The target was a DUF7673 domain-containing protein from Ralstonia: MEHLSAFHEGDTDAQRAAEIRAQDENDGLDSLKRLFDLANGSSGQCRHVARFLLGLYNGTRFPFDLTDFRCVDASIFEDMMRVLRMDSRPRAEVHTYFPRGGERFEQLAQDWNLYKTEWEPAGSGFTRRRSAYRLDIEAGVRGETLVWKWSVSRWGGDSKKVASGAAWSAESAKYEIDAWFERGGETPYED

The starting design was a 63-residue minibinder: MNFKKYKDPEDLSKKEKYEVLIRFIRAQESPKKEEEFIKSLGLKDVEELQKYIVRVIRELKKR

This is the structural model for those sequences.
């Protein structure tokens, strides 16, 4: 039989928990700001930091690989841990601590090409997001023959088409779009 | 609903034409789904399916 000498000290326990939570939030916010600035850099570690932040922002859309922790300097790792501690008991989502945070986190995903989407059926074709681009494939006709028209557009208000082409199958159209990206975004085909 | 005897595309309503296209796209998910779709239209093979889909697309563009 144990003796209960100090497991629950009323207001003192609640006060300590609140102080710990406030400390975690203060430390976490400072670390979050440093990590976001770092994620907008250009070094190899910056990509790992961007993946970490996007994972907290939306883990379904941006899965995070825990082995990325091995690829950052110790100080960056410690900042990541402070953010995790804060986010384990969040007052708000990580992006809400920044002006226009949603837009800025989506831009971060675009900058690092971190959108992870699959081709999805859409109307008479397929659609996919890749980085700042919307990819579309649509069934069409050329003479008496079924063709698959593909296009690459920027996301956003202008939705400007930056590449297009046609193929004899949906799979070939997907391949041609991938080839366009591998060539650095220049296309030999125009409608 | 049983669609084993689809009419010519000109005889389909606009809503039915879009349903055909949506089902065509869904059939691309697997060879089994494509075969089932071909049979549901009363067609013999993929070549006949593609010609049917071409006609559906053309009819939609007329209107």
């Amino acid at each position: 039989m144990e003796h209960l000498s100090a497991f629950h000290e009323g207001d003192t326990d609640a006060q300590r928990a609140a102080e710990i939570r406030a400390q975690d939030e203060n430390d976490g916010l400072d670390s979050l700001k440093r990590l976001f600035d770092l994620a907008n850099g250009s070094s190899g570690q910056c990509r790992h930091v961007a993946r970490f932040l996007l994972g907290l922002y939306n883990g379904t859309r941006f899965p995070f690989d825990l082995t990325d922790f091995r690829c950052v300097d110790a100080s960056i790792f410690e900042d990541m841990m402070r953010v995790l501690r804060m986010d384990s008991r969040p007052r708000a989502e990580v992006h809400t601590y920044f002006p226009r945070g949603g837009e800025r986190f989506e831009q971060l995903a675009q900058d690092w090409n971190l959108y992870k989407t699959e081709w999805e059926p859409a109307g008479s074709g397929f659609t996919r997001r890749r980085s700042a681009y919307r990819l579309d494939i649509e069934a069409g006709v050329r003479g008496e023959t079924l063709v698959w028209k593909w296009s690459v557009s920027r996301w956003g208000g202008d939705s400007k088409k930056v590449a297009s082409g046609a193929a004899w199958s949906a799979e070939s159209a997907k391949y041609e779009i991938d080839a366009w990206f591998e060539r650095g975004g220049e296309t030999p085909y125009e409608d | 609903m049983n669609f084993k005897k689809y009419k010519d595309p000109e005889d389909l309503s606009k809503k039915e034409k879009y349903e055909v296209l949506i089902r065509f796209i869904r059939a691309q998910e697997s060879p089994k789904k494509e075969e089932e779709f071909i049979k549901s239209l009363g067609l013999k093979d993929v070549e006949e399916l593609q010609k049917y889909i071409v006609r559906v697309i053309r009819e939609l563009k007329k209107r």

The site combined strand residues, including the target's P121, F126, V141, L146 and W148, with loop residues such as S124, G143 and E144. The binder met it with helices 1 and 3. Below, residues numbered above 100 are the target's, and all others are the binder's. Every structure and outcome was computed, and none was measured.

The first candidate was I22L+I57L. I22 in helix 1 grazed G123, while I57 in helix 3 lay against A139, G140 and V141. Compared with the starting design, the pair produced equivalent predicted binding and was not kept. L57 covered the same patch, L22 made no lasting contact, and L21 lost touch with S124. The patch apparently accepted either aliphatic isomer.

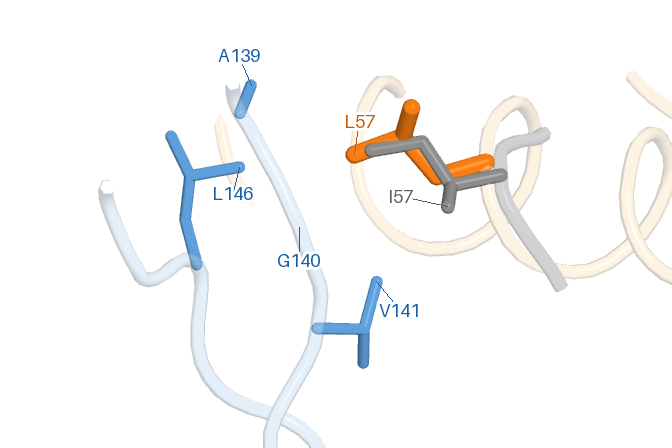
I57L beside A139, G140, V141 and L146, with the old side chain gray, the new one orange and target residues blue. Each close-up shows one of several predicted models, with close polar atoms joined by dashes; some don't hold up in repeat predictions, and the text doesn't count them.

K17L+I22S altered helix 1, where K17 had no stable target contact and I22 only brushed G123. After these changes, the binder was predicted to bind tighter, and this became the working design. Neither new residue held a contact with the target, so the contacts did not explain the gain.

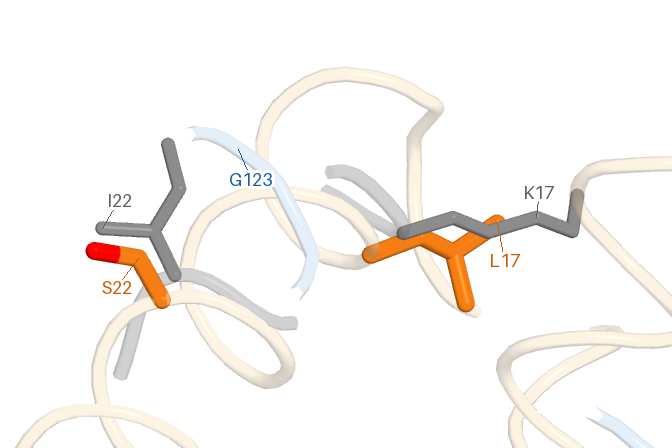
I22S and K17L, with the target's G123.

I25Y replaced a helix 1 residue nestled among P121, S124, G125, F126 and W148. With tyrosine put there, predicted affinity fell sharply, and the change was dropped. No reliable binding pose emerged. The large phenolic ring probably could not fit a space that had accommodated isoleucine.

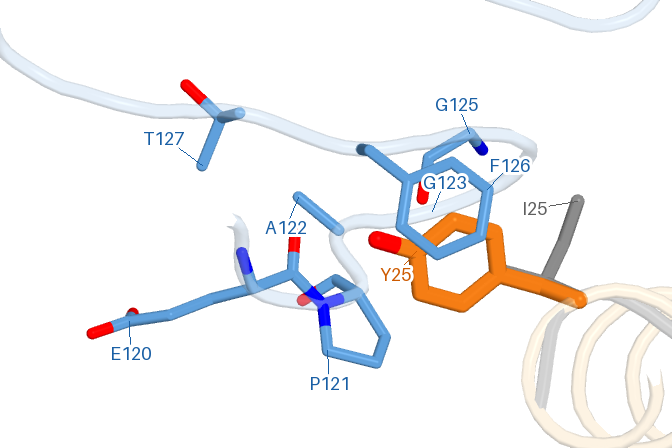
I25Y laid onto the earlier design's pose, among E120, P121, A122, G123, G125, F126 and T127.

I25V+R58K changed the same isoleucine along with R58 in helix 3, which hydrogen-bonded to the G143 backbone and formed a salt bridge with E144. Against the target, this variant performed better in the predictions and became the working design. V25 kept the isoleucine's contacts except W148, K58 preserved both polar interactions, and R26 regained a contact with P121 seen in the starting design. The smaller branched side chain may have let the helix settle more closely, though neither change was tested alone.

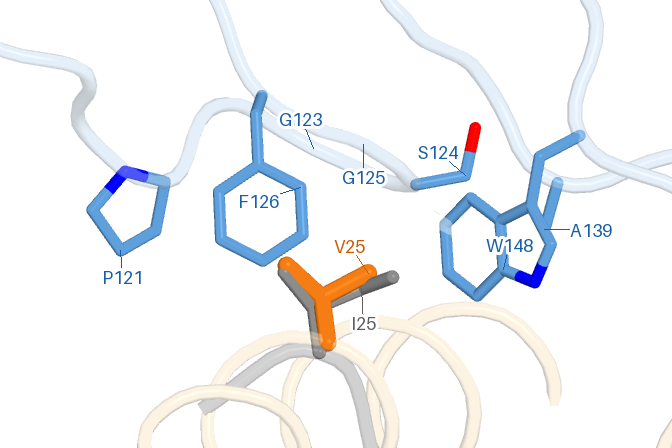
I25V with P121, G123, S124, G125, F126, A139 and W148.

V25M+V54M involved a valine on each contacting helix: V25 against P121, S124, G125 and F126, and V54 against V141, E144, T145 and L146. Modelled binding worsened greatly, and both valines stayed. The variant could not be placed on the target with confidence. Methionine is hydrophobic but longer than valine, and may have crowded either site.

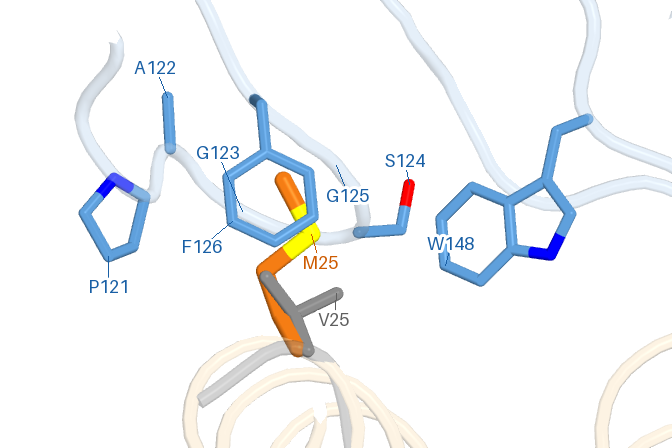
V25M laid onto the earlier design's pose, near P121, A122, G123, S124, G125, F126 and W148.

R26P+V54D replaced R26, which rested on P121, and V54 in its patch around V141 and L146. Carrying these changes, the binder was expected to bind far worse than the working design, and they were discarded. No dependable pose was found. Proline could have disrupted helix 1, while aspartate would have brought negative charge against nonpolar surface and close to E144. Either might have sufficed.

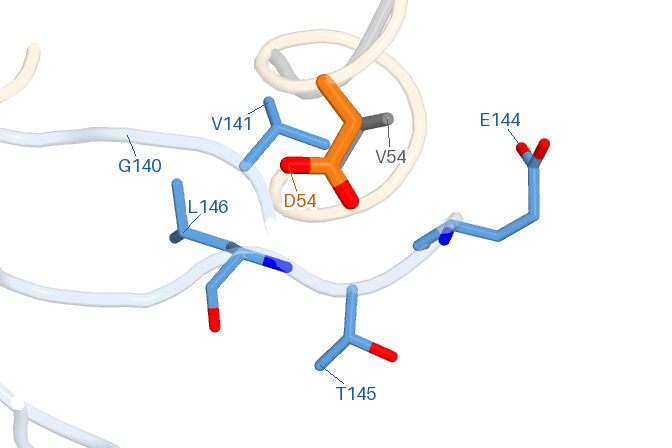
V54D laid onto the earlier design's pose, beside G140, V141, E144, T145 and L146.

L21T+E29K changed helix 1, where L21 leaned on S124 and E29 skimmed P121. The pair produced looser predicted binding and was set aside. T21 still reached S124, but K29 had no persistent contact. Threonine offers less nonpolar surface and suits helices less than leucine, although the charge reversal at position 29 could also have been responsible.

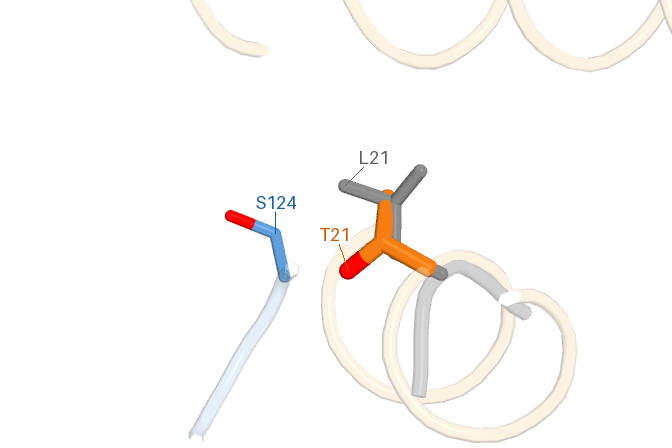
L21T next to the target's S124.

V25Y+I57Y replaced V25, in its niche by P121 and F126, and I57, over A139, G140 and V141. After these changes, the binder was predicted to bind much more loosely, and neither was retained. It had no convincing pose. Tyrosine at position 25 had already been enough to cause such a loss, so the result said little about position 57.

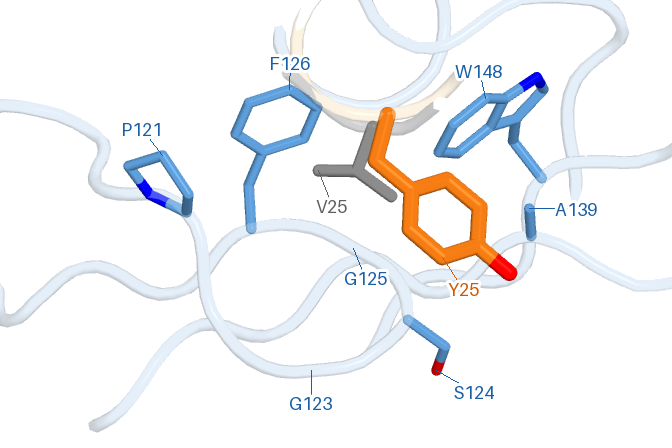
V25Y with P121, G123, S124, G125, F126, A139 and W148.

F24W enlarged a helix 1 ring that sat against L146 and W148. With tryptophan in place, computed affinity fell, and phenylalanine stayed. W24 kept those partners and added A139, while K58 picked up V141. However, Q28 lost F126 and V54 lost T145. The bigger ring seemed to gain its own contact by shifting the packing of both helices.

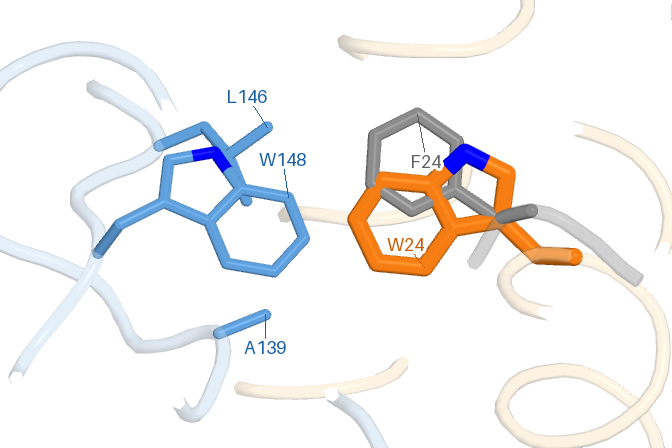
F24W against A139, L146 and W148.

V25Q returned to the valine touching P121, S124, G125 and F126. The variant performed far worse than the working design in the predictions and was rejected. Q25 touched the same residues, but R26 lost P121 and Q28 lost F126. A longer side chain with a partly buried amide probably suited this niche poorly and displaced its neighbors.

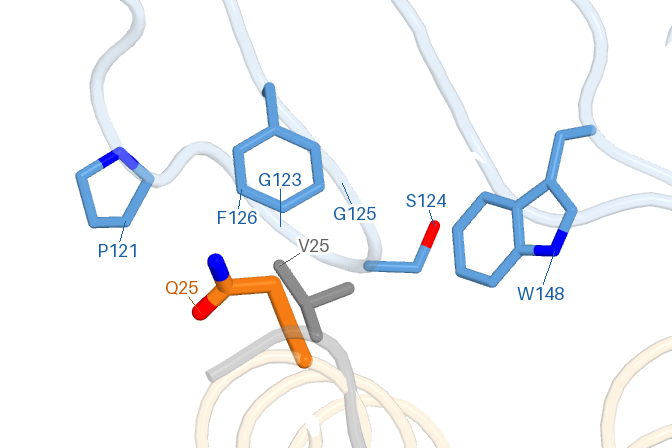
V25Q among P121, G123, S124, G125, F126 and W148.

F37M lay in helix 2, where F37 made no regular contact with the target. Modelled binding improved, and this became the working design. M37 did not engage the target either, but E29 now packed against F126. The effect was presumably indirect, perhaps through repacking within the binder that adjusted helix 1.

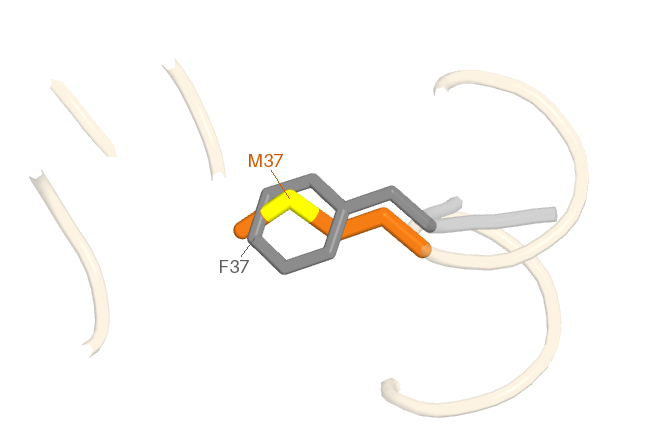
F37M, with no target residue close enough to be drawn.

Q28M replaced a helix 1 glutamine that lay against F126 and W148. Carrying methionine, the binder was expected to bind worse than the working design, so Q28 remained. M28 kept only W148, and E29 also lost F126. Greater hydrophobicity apparently did not make up for the poorer fit against that ring.

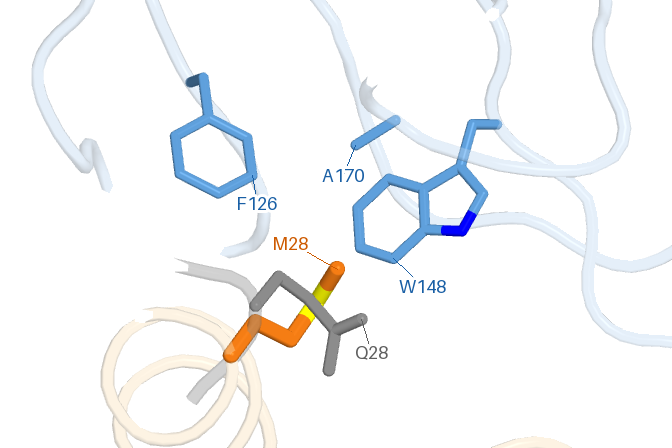
Q28M near F126, W148 and A170.

Y18E+E29I changed Y18, a helix 1 residue without lasting target contact, and E29, which now touched P121 and F126. The pair produced about equivalent predicted binding and was not adopted. E18 made no stable contact, and I29 kept F126 but not P121. This suggested that a negative charge at position 29 was not essential.

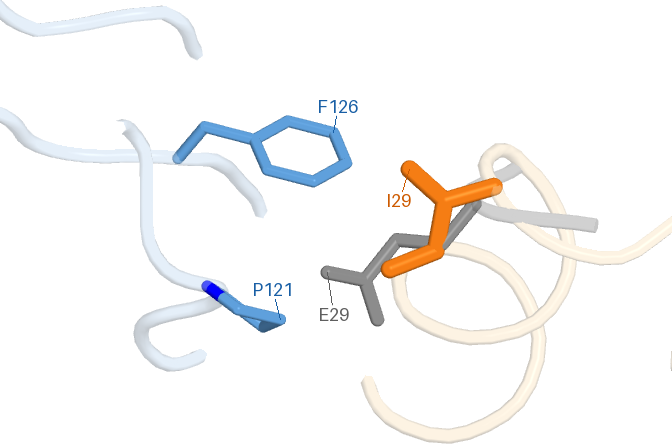
E29I beside P121 and F126.

R26F+V54R replaced R26, on P121, and V54, on V141, E144, T145 and L146. After these changes, the binder was predicted to bind far more loosely, and the working design stood. No trustworthy pose emerged. Although arginine might have paired with E144, its length and charge probably clashed with a site fitted to valine. A contribution from F26 could not be excluded.

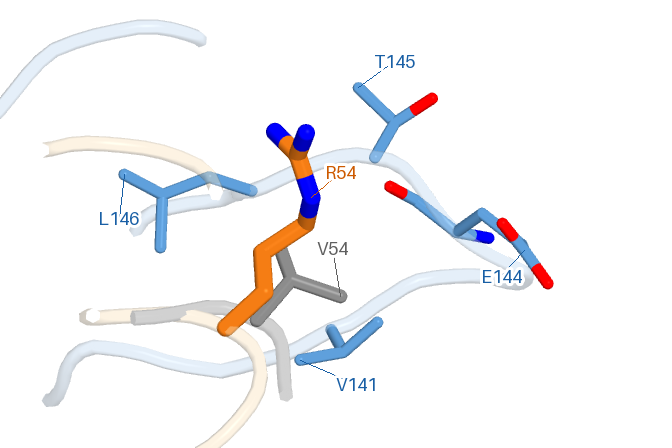
V54R with V141, E144, T145 and L146.

E35S+K39R altered helix 2, where neither original residue was steadily in touch with the target. With both put in, computed affinity held, and they were not carried forward. S35 and R39 likewise made no lasting contact, consistent with positions outside the interface.

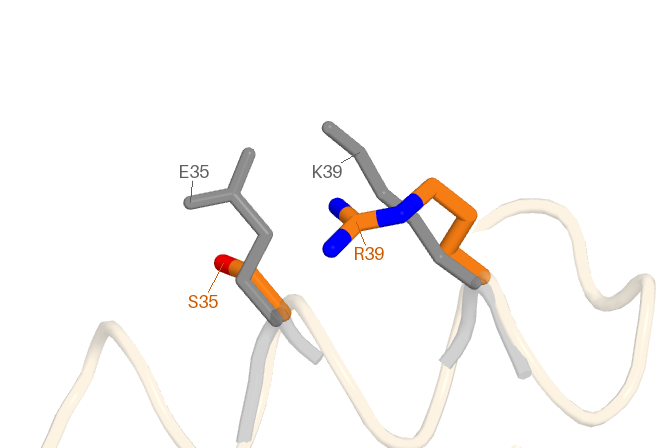
E35S and K39R, with no target residue close enough to be drawn.

The best design overall combined K17L+I22S+I25V+F37M+R58K: MNFKKYKDPEDLSKKELYEVLSRFVRAQESPKKEEEMIKSLGLKDVEELQKYIVRVIKELKKR

It was predicted to bind far better than the starting design, with a confidently modelled interface in which V25 also reached W148 and Q50 rested on L146.

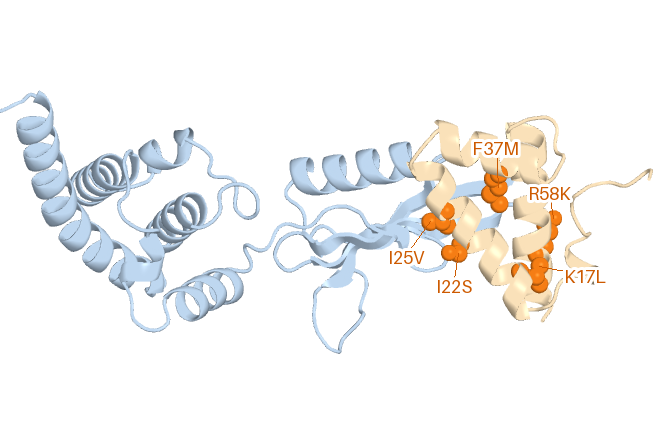
The final complex, with the target pale blue, the binder pale orange and side chains that differ from the start as orange spheres.

For this target, the predictions favored close fit over added bulk. On helix 1, position 25 called for a compact, branched hydrophobic residue against P121, S124, G125 and F126: valine or isoleucine served, whereas tyrosine and glutamine were very costly. Phenylalanine was preferred to tryptophan at position 24, against L146 and W148, and glutamine to methionine at position 28, against F126 and W148. L21 and R26 were best retained, though they were changed only in pairs.

On helix 3, the predictions favored valine at position 54, isoleucine or leucine at 57, and a basic residue at 58 to engage E144 and the G143 backbone. Longer or charged residues at 54 appeared worth avoiding, although each came with a second change. Away from direct contact, the favored design carried L17, S22 and M37, which may have helped through the binder's own structure.